# Varying a minibinder against a LuxR-family regulator

The binder covered a mostly helical surface of a two-component transcriptional regulator of the LuxR family from Anaeromyxobacter. That surface ran from a leucine-rich patch, across a loop with exposed backbone, to an edge bearing lysine and arginine.

Target sequence: MAIRAIAVEDDEAVSRLIAQVLTSHGFEVCGTAASGEEGVTLARRERPDVALVDLGLPKMSGEDVIATIRHELPKTACIALTAVDIPARVLAAMRAGASGYILKPFHAAELTRAVEDVLSGDAAPISPRAAKVLLSELRGDPPDQKAKDGPALSKRELEVLQLLVHGHTYADVAQALGIAEGTVQTYVKRIYEKMDVSTKAEAALLAVARGLVKP

Starting minibinder, 73 residues: MTREELEALARRLNRDRRAQIAHFREHGTVDPEIFARYAEPIPGETPDEQMIRFFQKVIAAQAKTRRALERLQ

Computed backbone of the complex, before any changes:
């Protein structure tokens, strides 16, 4: 029987690449989802052996997807996928119950080996870059000075961040600032890149910790 | 293994993971008694390498235990 996998990844090109790599290695890709909510629904329906979950999902965080799958579908192994990341997200994914961690970009062999290893290996797959990040977090090393100070947020970016921290939707933000909702999404992407975070919760915590916004 | 034995193993695995994290944060090394439950030391292995191997072993064991519990329903 083929190993059954799903991918939860909002970037269509990356999602297609994952499906192509896994299929060519003999795995069955029984679905892909572009959002966390769709990913959980897909996992409930398909009950796969493995779920590859991008941590940088735009609304429901990848960590929350992993935690939900682990709770509802304990047979499903979760591998966290993300781009270059900060230490808190690697450890957070492990706390959520990820059984493996791979940073993008990855070679096809890394992906296929990780899927095999989470199901039958004696050692959880942790990529070398993820291992370095995890060790740094355990030691309490100060964050990279660039990440701590980060590129400054523009005045408009601060306005968007403040409204999001207070619970406003993208539509609410768009209305309040007199801009298109698509433009809000662009600002949110820039904010996340500048703060080196992937979720609203991460951005909110960091913003309050740095004194950028009021809680 | 019985359900009770698997549940006890799951609790021990979680306890060991937390204890090793605490030890590593305080001392910068692995607790060798905890480590020996999961792997044999490799000569020349650094404390960092040992900690990563410990994580890899304990996380894999947790996953296997969870699957075994699910099969028992």

The binder's third helix made most of the contacts, helped by its first. Nothing was measured: all structures and outcomes here were computed predictions.

Each round mutated the incumbent, the best design so far. Throughout, mutated residues belong to the binder, and the residues they touch belong to the target.

## Round 1: I52V + Q56R

In the third helix, Ile52 rested on the target's Ala131 and Leu135. Gln56 lay against Ala123 and Ile126 and hydrogen-bonded to the backbone of Ala124.

I52V + Q56R probably made little difference to predicted binding, and the incumbent stayed. Val52 kept the same partners. Arg56 preserved the main-chain bond to Ala124, while its side chain bonded to the backbone of Ile126 instead. Another long hydrogen-bond donor apparently suited this loop.

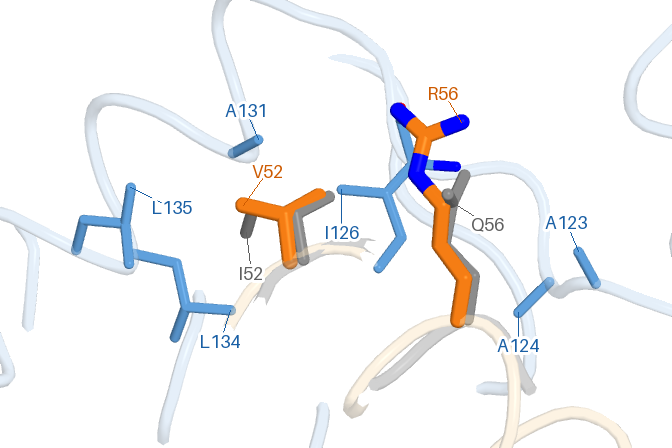
Q56R and I52V near target Ala124, Ile126, Ala131 and Leu135, with old side chains gray, new ones orange and target residues blue. Dashes in these pictures mark polar contacts in a single prediction; the discussion ignores those that don't recur across predictions.

## Round 2: A60Q + E70N

Farther along that helix, Ala60 touched the target's Asp122 and Ala123, and Glu70 touched Lys75.

With A60Q + E70N introduced, binding was predicted to weaken, so the pair was dropped. Both new residues kept the old contacts, while Gln60 added a hydrogen bond to the backbone of Gly121 and Asn70 reached Pro74. These contacts did not explain the decline.

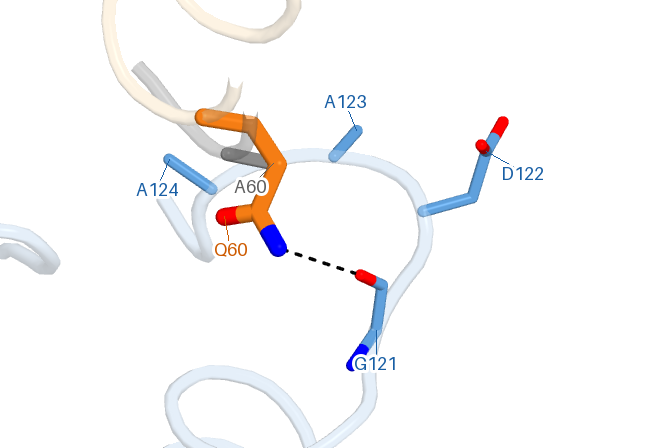
A60Q beside the target loop from Gly121 to Ala124.

## Round 3: R18E + R71D

Neither Arg18, in the first helix, nor Arg71, in the third, had a steady partner on the target.

In silico, the R18E + R71D variant's affinity improved, and it became the incumbent. Glu18 formed a salt bridge with the target's Arg95, and Asp71 formed one with Lys75. The binder's Arg17 also settled against Arg95. Placing acids opposite these basic residues likely helped, though the two contributions could not be separated.

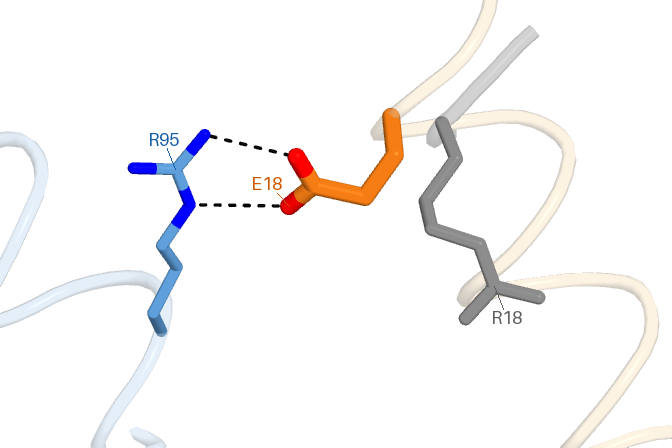
R18E and target Arg95.

## Round 4: I52M + Q56L

Ile52 sat on the target's Ala131 and Leu135, while Gln56 held the loop around Ala124.

The computed affinity conferred by I52M + Q56L trailed the incumbent's by a wide margin, and neither mutation was kept. The binder adopted a different pose, with Met52 adding Leu134 and Leu56 leaving the loop for Leu205. A leucine side chain cannot hydrogen-bond, which may have released the loop.

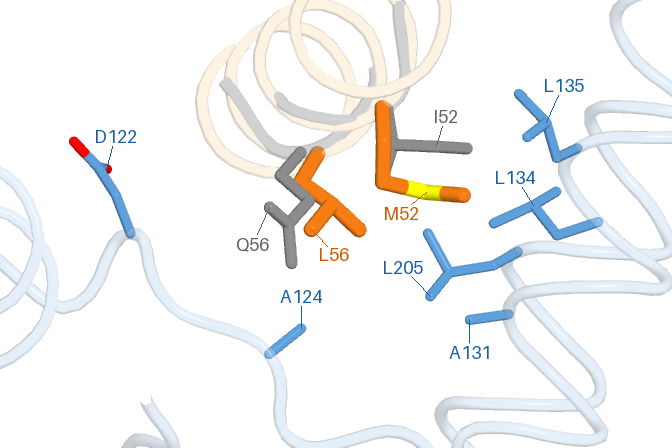
I52M and Q56L with target Ala124, Leu134, Leu135 and Leu205, the old binder overlaid on the new pose.

## Round 5: I59A + Q62H

Midway along the third helix, Ile59 nestled among the target's Met94, Ser99, Tyr101 and Ala124. Gln62 had no lasting contact.

The computed verdict on I59A + Q62H was a greatly impaired binder, and the incumbent stood. Ala59 only grazed Ala124, and His62 found no partner. The binder's Arg17 lost Met94, while its Phe55 gained Leu91. Lost hydrophobic packing at position 59 was the likeliest cause, although that mutation was not tested alone.

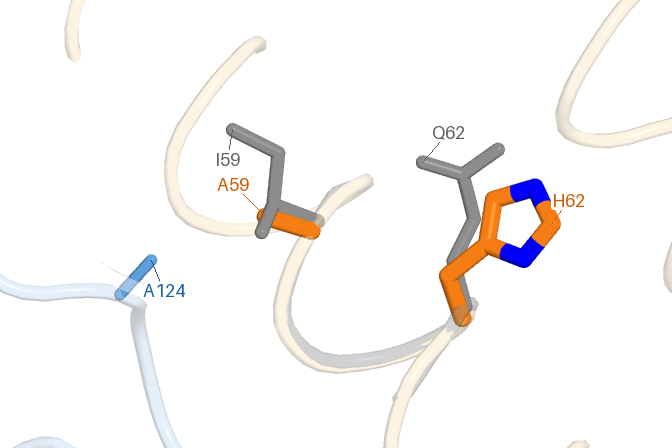
I59A and Q62H with target Ala124, the old binder overlaid on the new pose.

## Round 6: I52V + F55L

Ile52 contacted the target's Ala131 and Leu135. One helical turn away, Phe55 lay against Met94, Leu134 and Leu138.

Modelling suggested that I52V + F55L might leave the binder about equally potent, so the incumbent remained. Val52 kept its partners, and Leu55 held Met94 and Leu134. Elsewhere, binder Arg66 gained a hydrogen bond to Ser99, while binder Arg25 and Ile59 lost Leu138 and Tyr101, respectively. Somewhat smaller hydrophobic side chains seemed adequate here.

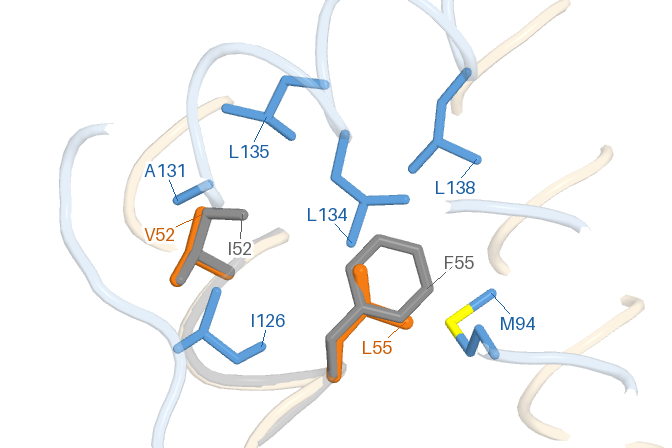
F55L and I52V among target Met94, Ala131, Leu134, Leu135 and Leu138.

## Round 7: F55G + K64G

Phe55 covered the target's Met94, Leu134 and Leu138. Lys64, also in the third helix, had paired with Asp122 at the start but had no steady contact in the incumbent.

F55G + K64G probably impaired binding severely, according to the prediction, and was discarded. Neither glycine engaged the target, although binder Lys57 gained a salt bridge to Asp122. Glycine presumably left the hydrophobic patch uncovered, and its flexibility may have destabilized the helix.

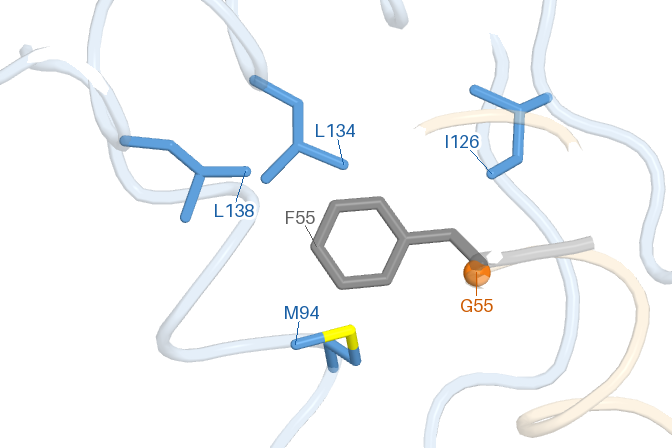
F55G with target Met94, Ile126, Leu134 and Leu138.

## Round 8: F24I + Q56V

From the first helix, Phe24 touched the target's Leu135, Leu138 and Arg139. Gln56 bonded to Ala124 through both main chain and side chain.

Once F24I + Q56V was introduced, predicted binding weakened sharply, and the incumbent stayed. Ile24 retained only Leu138, and Val56 merely brushed Ala124. Other losses included binder Asp71's salt bridge to Lys75. As in round 4, a nonpolar residue at position 56 gave up the loop hydrogen bonds, but thinner packing at 24 may also have mattered.

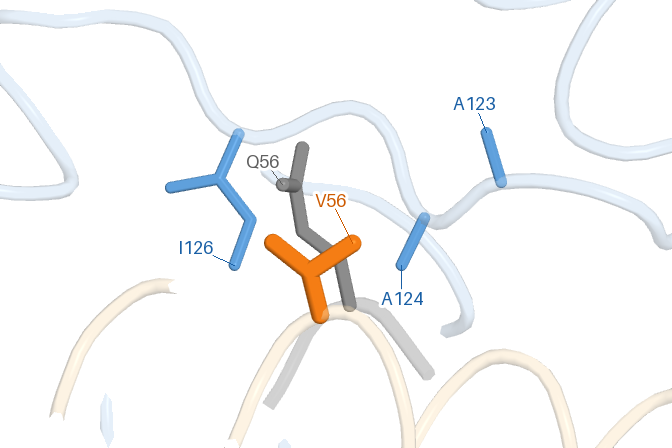
Q56V beside target Ala123, Ala124 and Ile126.

## Round 9: D48H + A60S

Early in the third helix, Asp48 leaned on the target's Leu135 and formed a salt bridge with Arg139. Ala60 touched Ala123.

In silico, the D48H + A60S variant's affinity declined, and it was set aside. His48 kept Leu135 but lost the salt bridge, while Ser60 added a hydrogen bond to the backbone of Gly121. The lost charge pair plausibly outweighed the new bond.

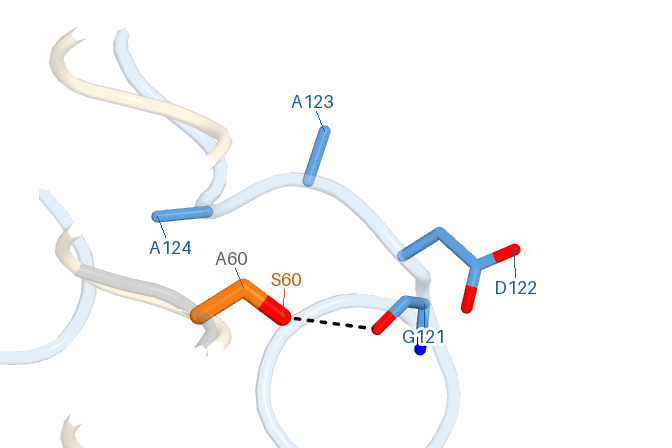
A60S near target Gly121 to Ala124, the old binder overlaid on the new pose.

## Round 10: D48L + K64H

Asp48 again began on the target's Leu135 and paired with Arg139, whereas Lys64 lacked a stable partner.

The modelled affinity conferred by D48L + K64H fell far short of the incumbent's, so the variant was dropped. Leu48 touched only Leu135. His64 bonded to the backbone of Gly121, and binder Lys57 and Ala60 both reached Asp122. Those gains apparently could not replace the salt bridge to Arg139.

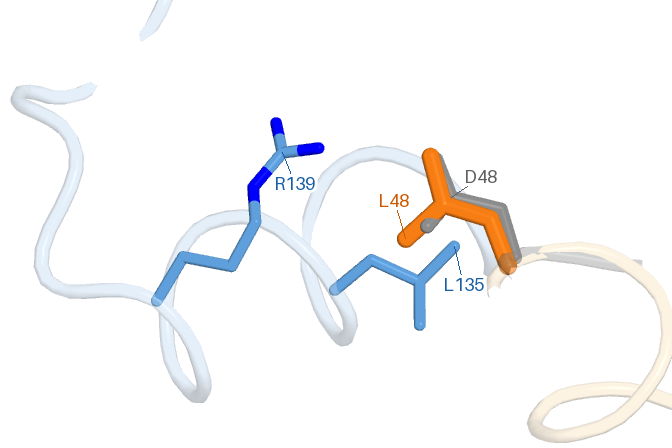
D48L with target Leu135 and Arg139.

## Round 11: E18Q + E70Q

Glu18 held a salt bridge with the target's Arg95, and Glu70 rested on Pro74 and Lys75. Both mutations removed a charge while roughly preserving shape.

For E18Q + E70Q, the predicted verdict was an impaired binder, leaving the incumbent in place. Gln70 kept its contacts, but Gln18 lost Arg95, as did the binder's Arg17. That pattern suggested that the charge at position 18 mattered.

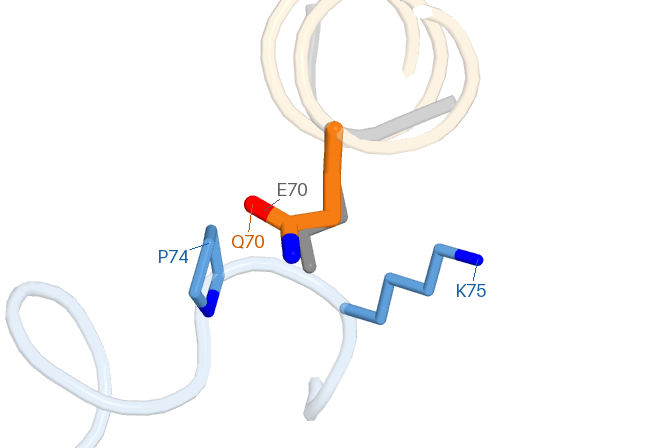
E70Q beside target Pro74 and Lys75.

## Round 12: F55L + E70A

Phe55 sat against the target's Met94, Leu134 and Leu138. Glu70 touched Pro74 and Lys75 without forming a salt bridge.

The prediction was that F55L + E70A might render the binder more potent, and this variant became the incumbent. Leu55 contacted just Leu134, and Ala70 kept both partners, so the contacts offered no clear explanation. F55L had been part of a neutral pair in round 6, which hinted at a role for Ala70, perhaps through alanine's preference for helices.

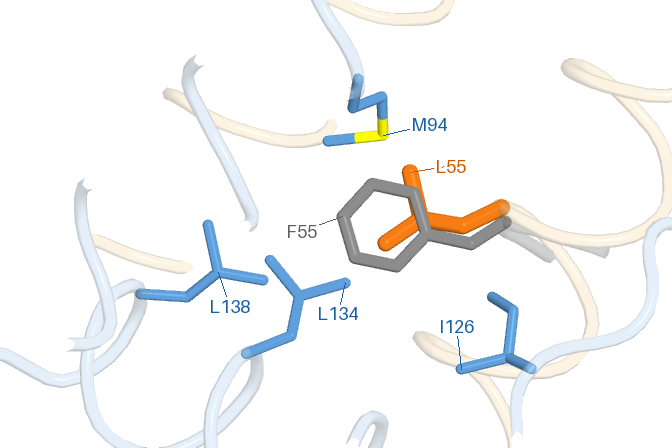
F55L with target Met94, Ile126, Leu134 and Leu138.

## Round 13: E18W + D48L

Glu18 and Asp48 each formed a salt bridge, with the target's Arg95 and Arg139 respectively.

E18W + D48L probably caused a large loss of predicted binding and was not carried forward. Trp18 lay against Arg95 and Pro151, and Leu48 against Leu135. Among other shifts, binder Arg25 paired with Asp141. Both original salt bridges were gone, however, and nonpolar contact seemed a poor substitute.

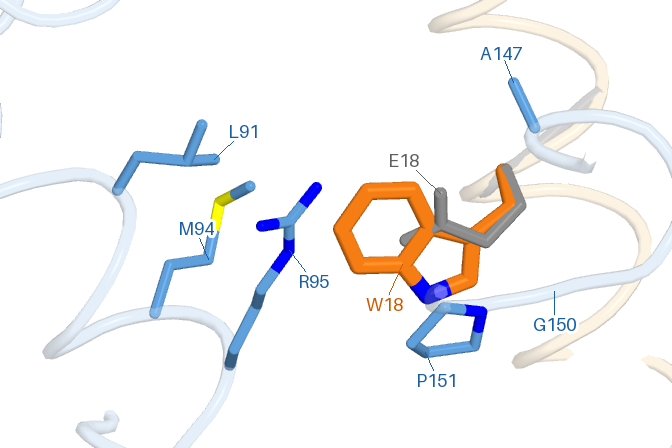
E18W near target Met94, Arg95 and Pro151, the old binder overlaid on the new pose.

## Round 14: R17E + D48F

In the first helix, Arg17 touched the target's Met94 and Arg95, putting two positive charges close together. Asp48 remained paired with Arg139.

With R17E + D48F introduced, binding was expected to weaken greatly, and the incumbent held. Glu17 formed no salt bridge and scarcely reached Met94. Phe48 rested on Leu135 and Arg139 but offered no charge. Losing the salt bridge and Arg17's packing likely outweighed any relief from repulsion.

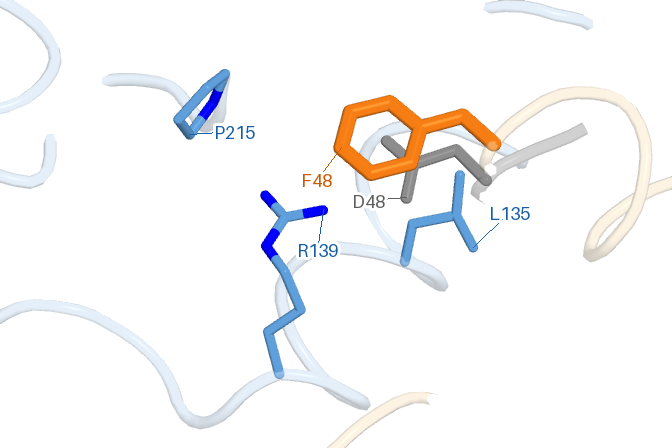
D48F with target Leu135, Arg139 and Pro215.

## Round 15: M51L + A63F

In the third helix, Met51 lay on the target's Leu135 and Leu138, while Ala63 only skimmed Ser99.

In silico, the M51L + A63F variant's affinity improved, making it the new incumbent. Phe63 fitted against the target's Arg70, Lys75, Thr76, Ala77 and Leu119. Binder Arg17 and Arg67 gained hydrogen bonds to the backbones of Met94 and Leu119, respectively. Leu51 made only glancing contact, and the binder's Ile21, Leu55 and Arg66 lost some packing. The aromatic ring likely paid for those losses by filling unused space, though it was not tested alone.

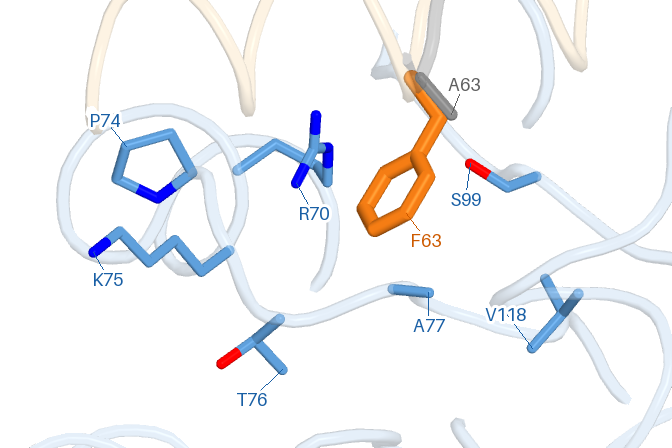
A63F among target Arg70, Lys75, Thr76, Ala77 and Ser99.

## Round 16: L51P + Q56R

Leu51 lightly touched the target's Leu135 and Leu138, and Gln56 engaged Ala123, Ala124 and Ile126.

The predicted affinity conferred by L51P + Q56R roughly equalled the incumbent's, and the pair was not adopted. Pro51 made similarly faint contact. Arg56 kept the bonds to Ala124 and added one to the backbone of Ile126, while several first-helix contacts rearranged. Proline often disrupts helices but may have been tolerated this near the start of one.

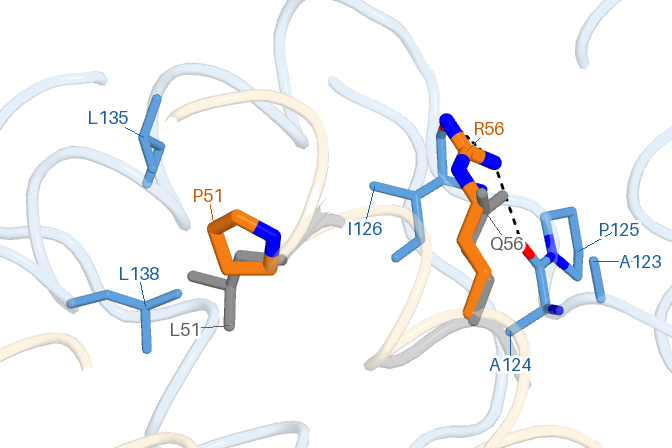
Q56R and L51P with target Ala123 to Ile126, Leu135 and Leu138.

## What the predictions favored

The best design was the round 15 variant, predicted to bind far better than the start. It carried R18E + M51L + F55L + A63F + E70A + R71D.

Final sequence: MTREELEALARRLNRDREAQIAHFREHGTVDPEIFARYAEPIPGETPDEQLIRFLQKVIAAQFKTRRALADLQ

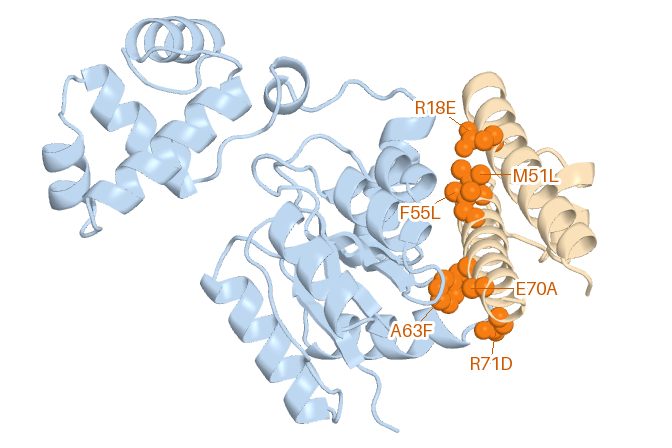
The whole final complex, with the target pale blue, the binder pale orange and side chains that differ from the start as orange spheres.

Because mutations came in pairs, the preferences of single positions remained inferences. The predictions favored a hydrophobic face on the binder: Phe24 and isoleucine or valine at 52 over the target's Leu135 patch, leucine or phenylalanine at 55, Ile59 against Met94, and Phe63 beside Lys75 to Ala77. Position 51 was more forgiving, and alanine served well at 60 and 70.

Around that face, they favored acids at binder positions 18, 48 and 71, opposite the target's Arg95, Arg139 and Lys75. Position 56 called for a long hydrogen-bond donor, glutamine or arginine, to meet the backbone of the target's loop.

They disfavored variants that removed the acid at 18 or 48, made 56 nonpolar, or cut 55 or 59 down to a tiny residue. No variant that made one of those changes was rescued by the contacts it gained elsewhere.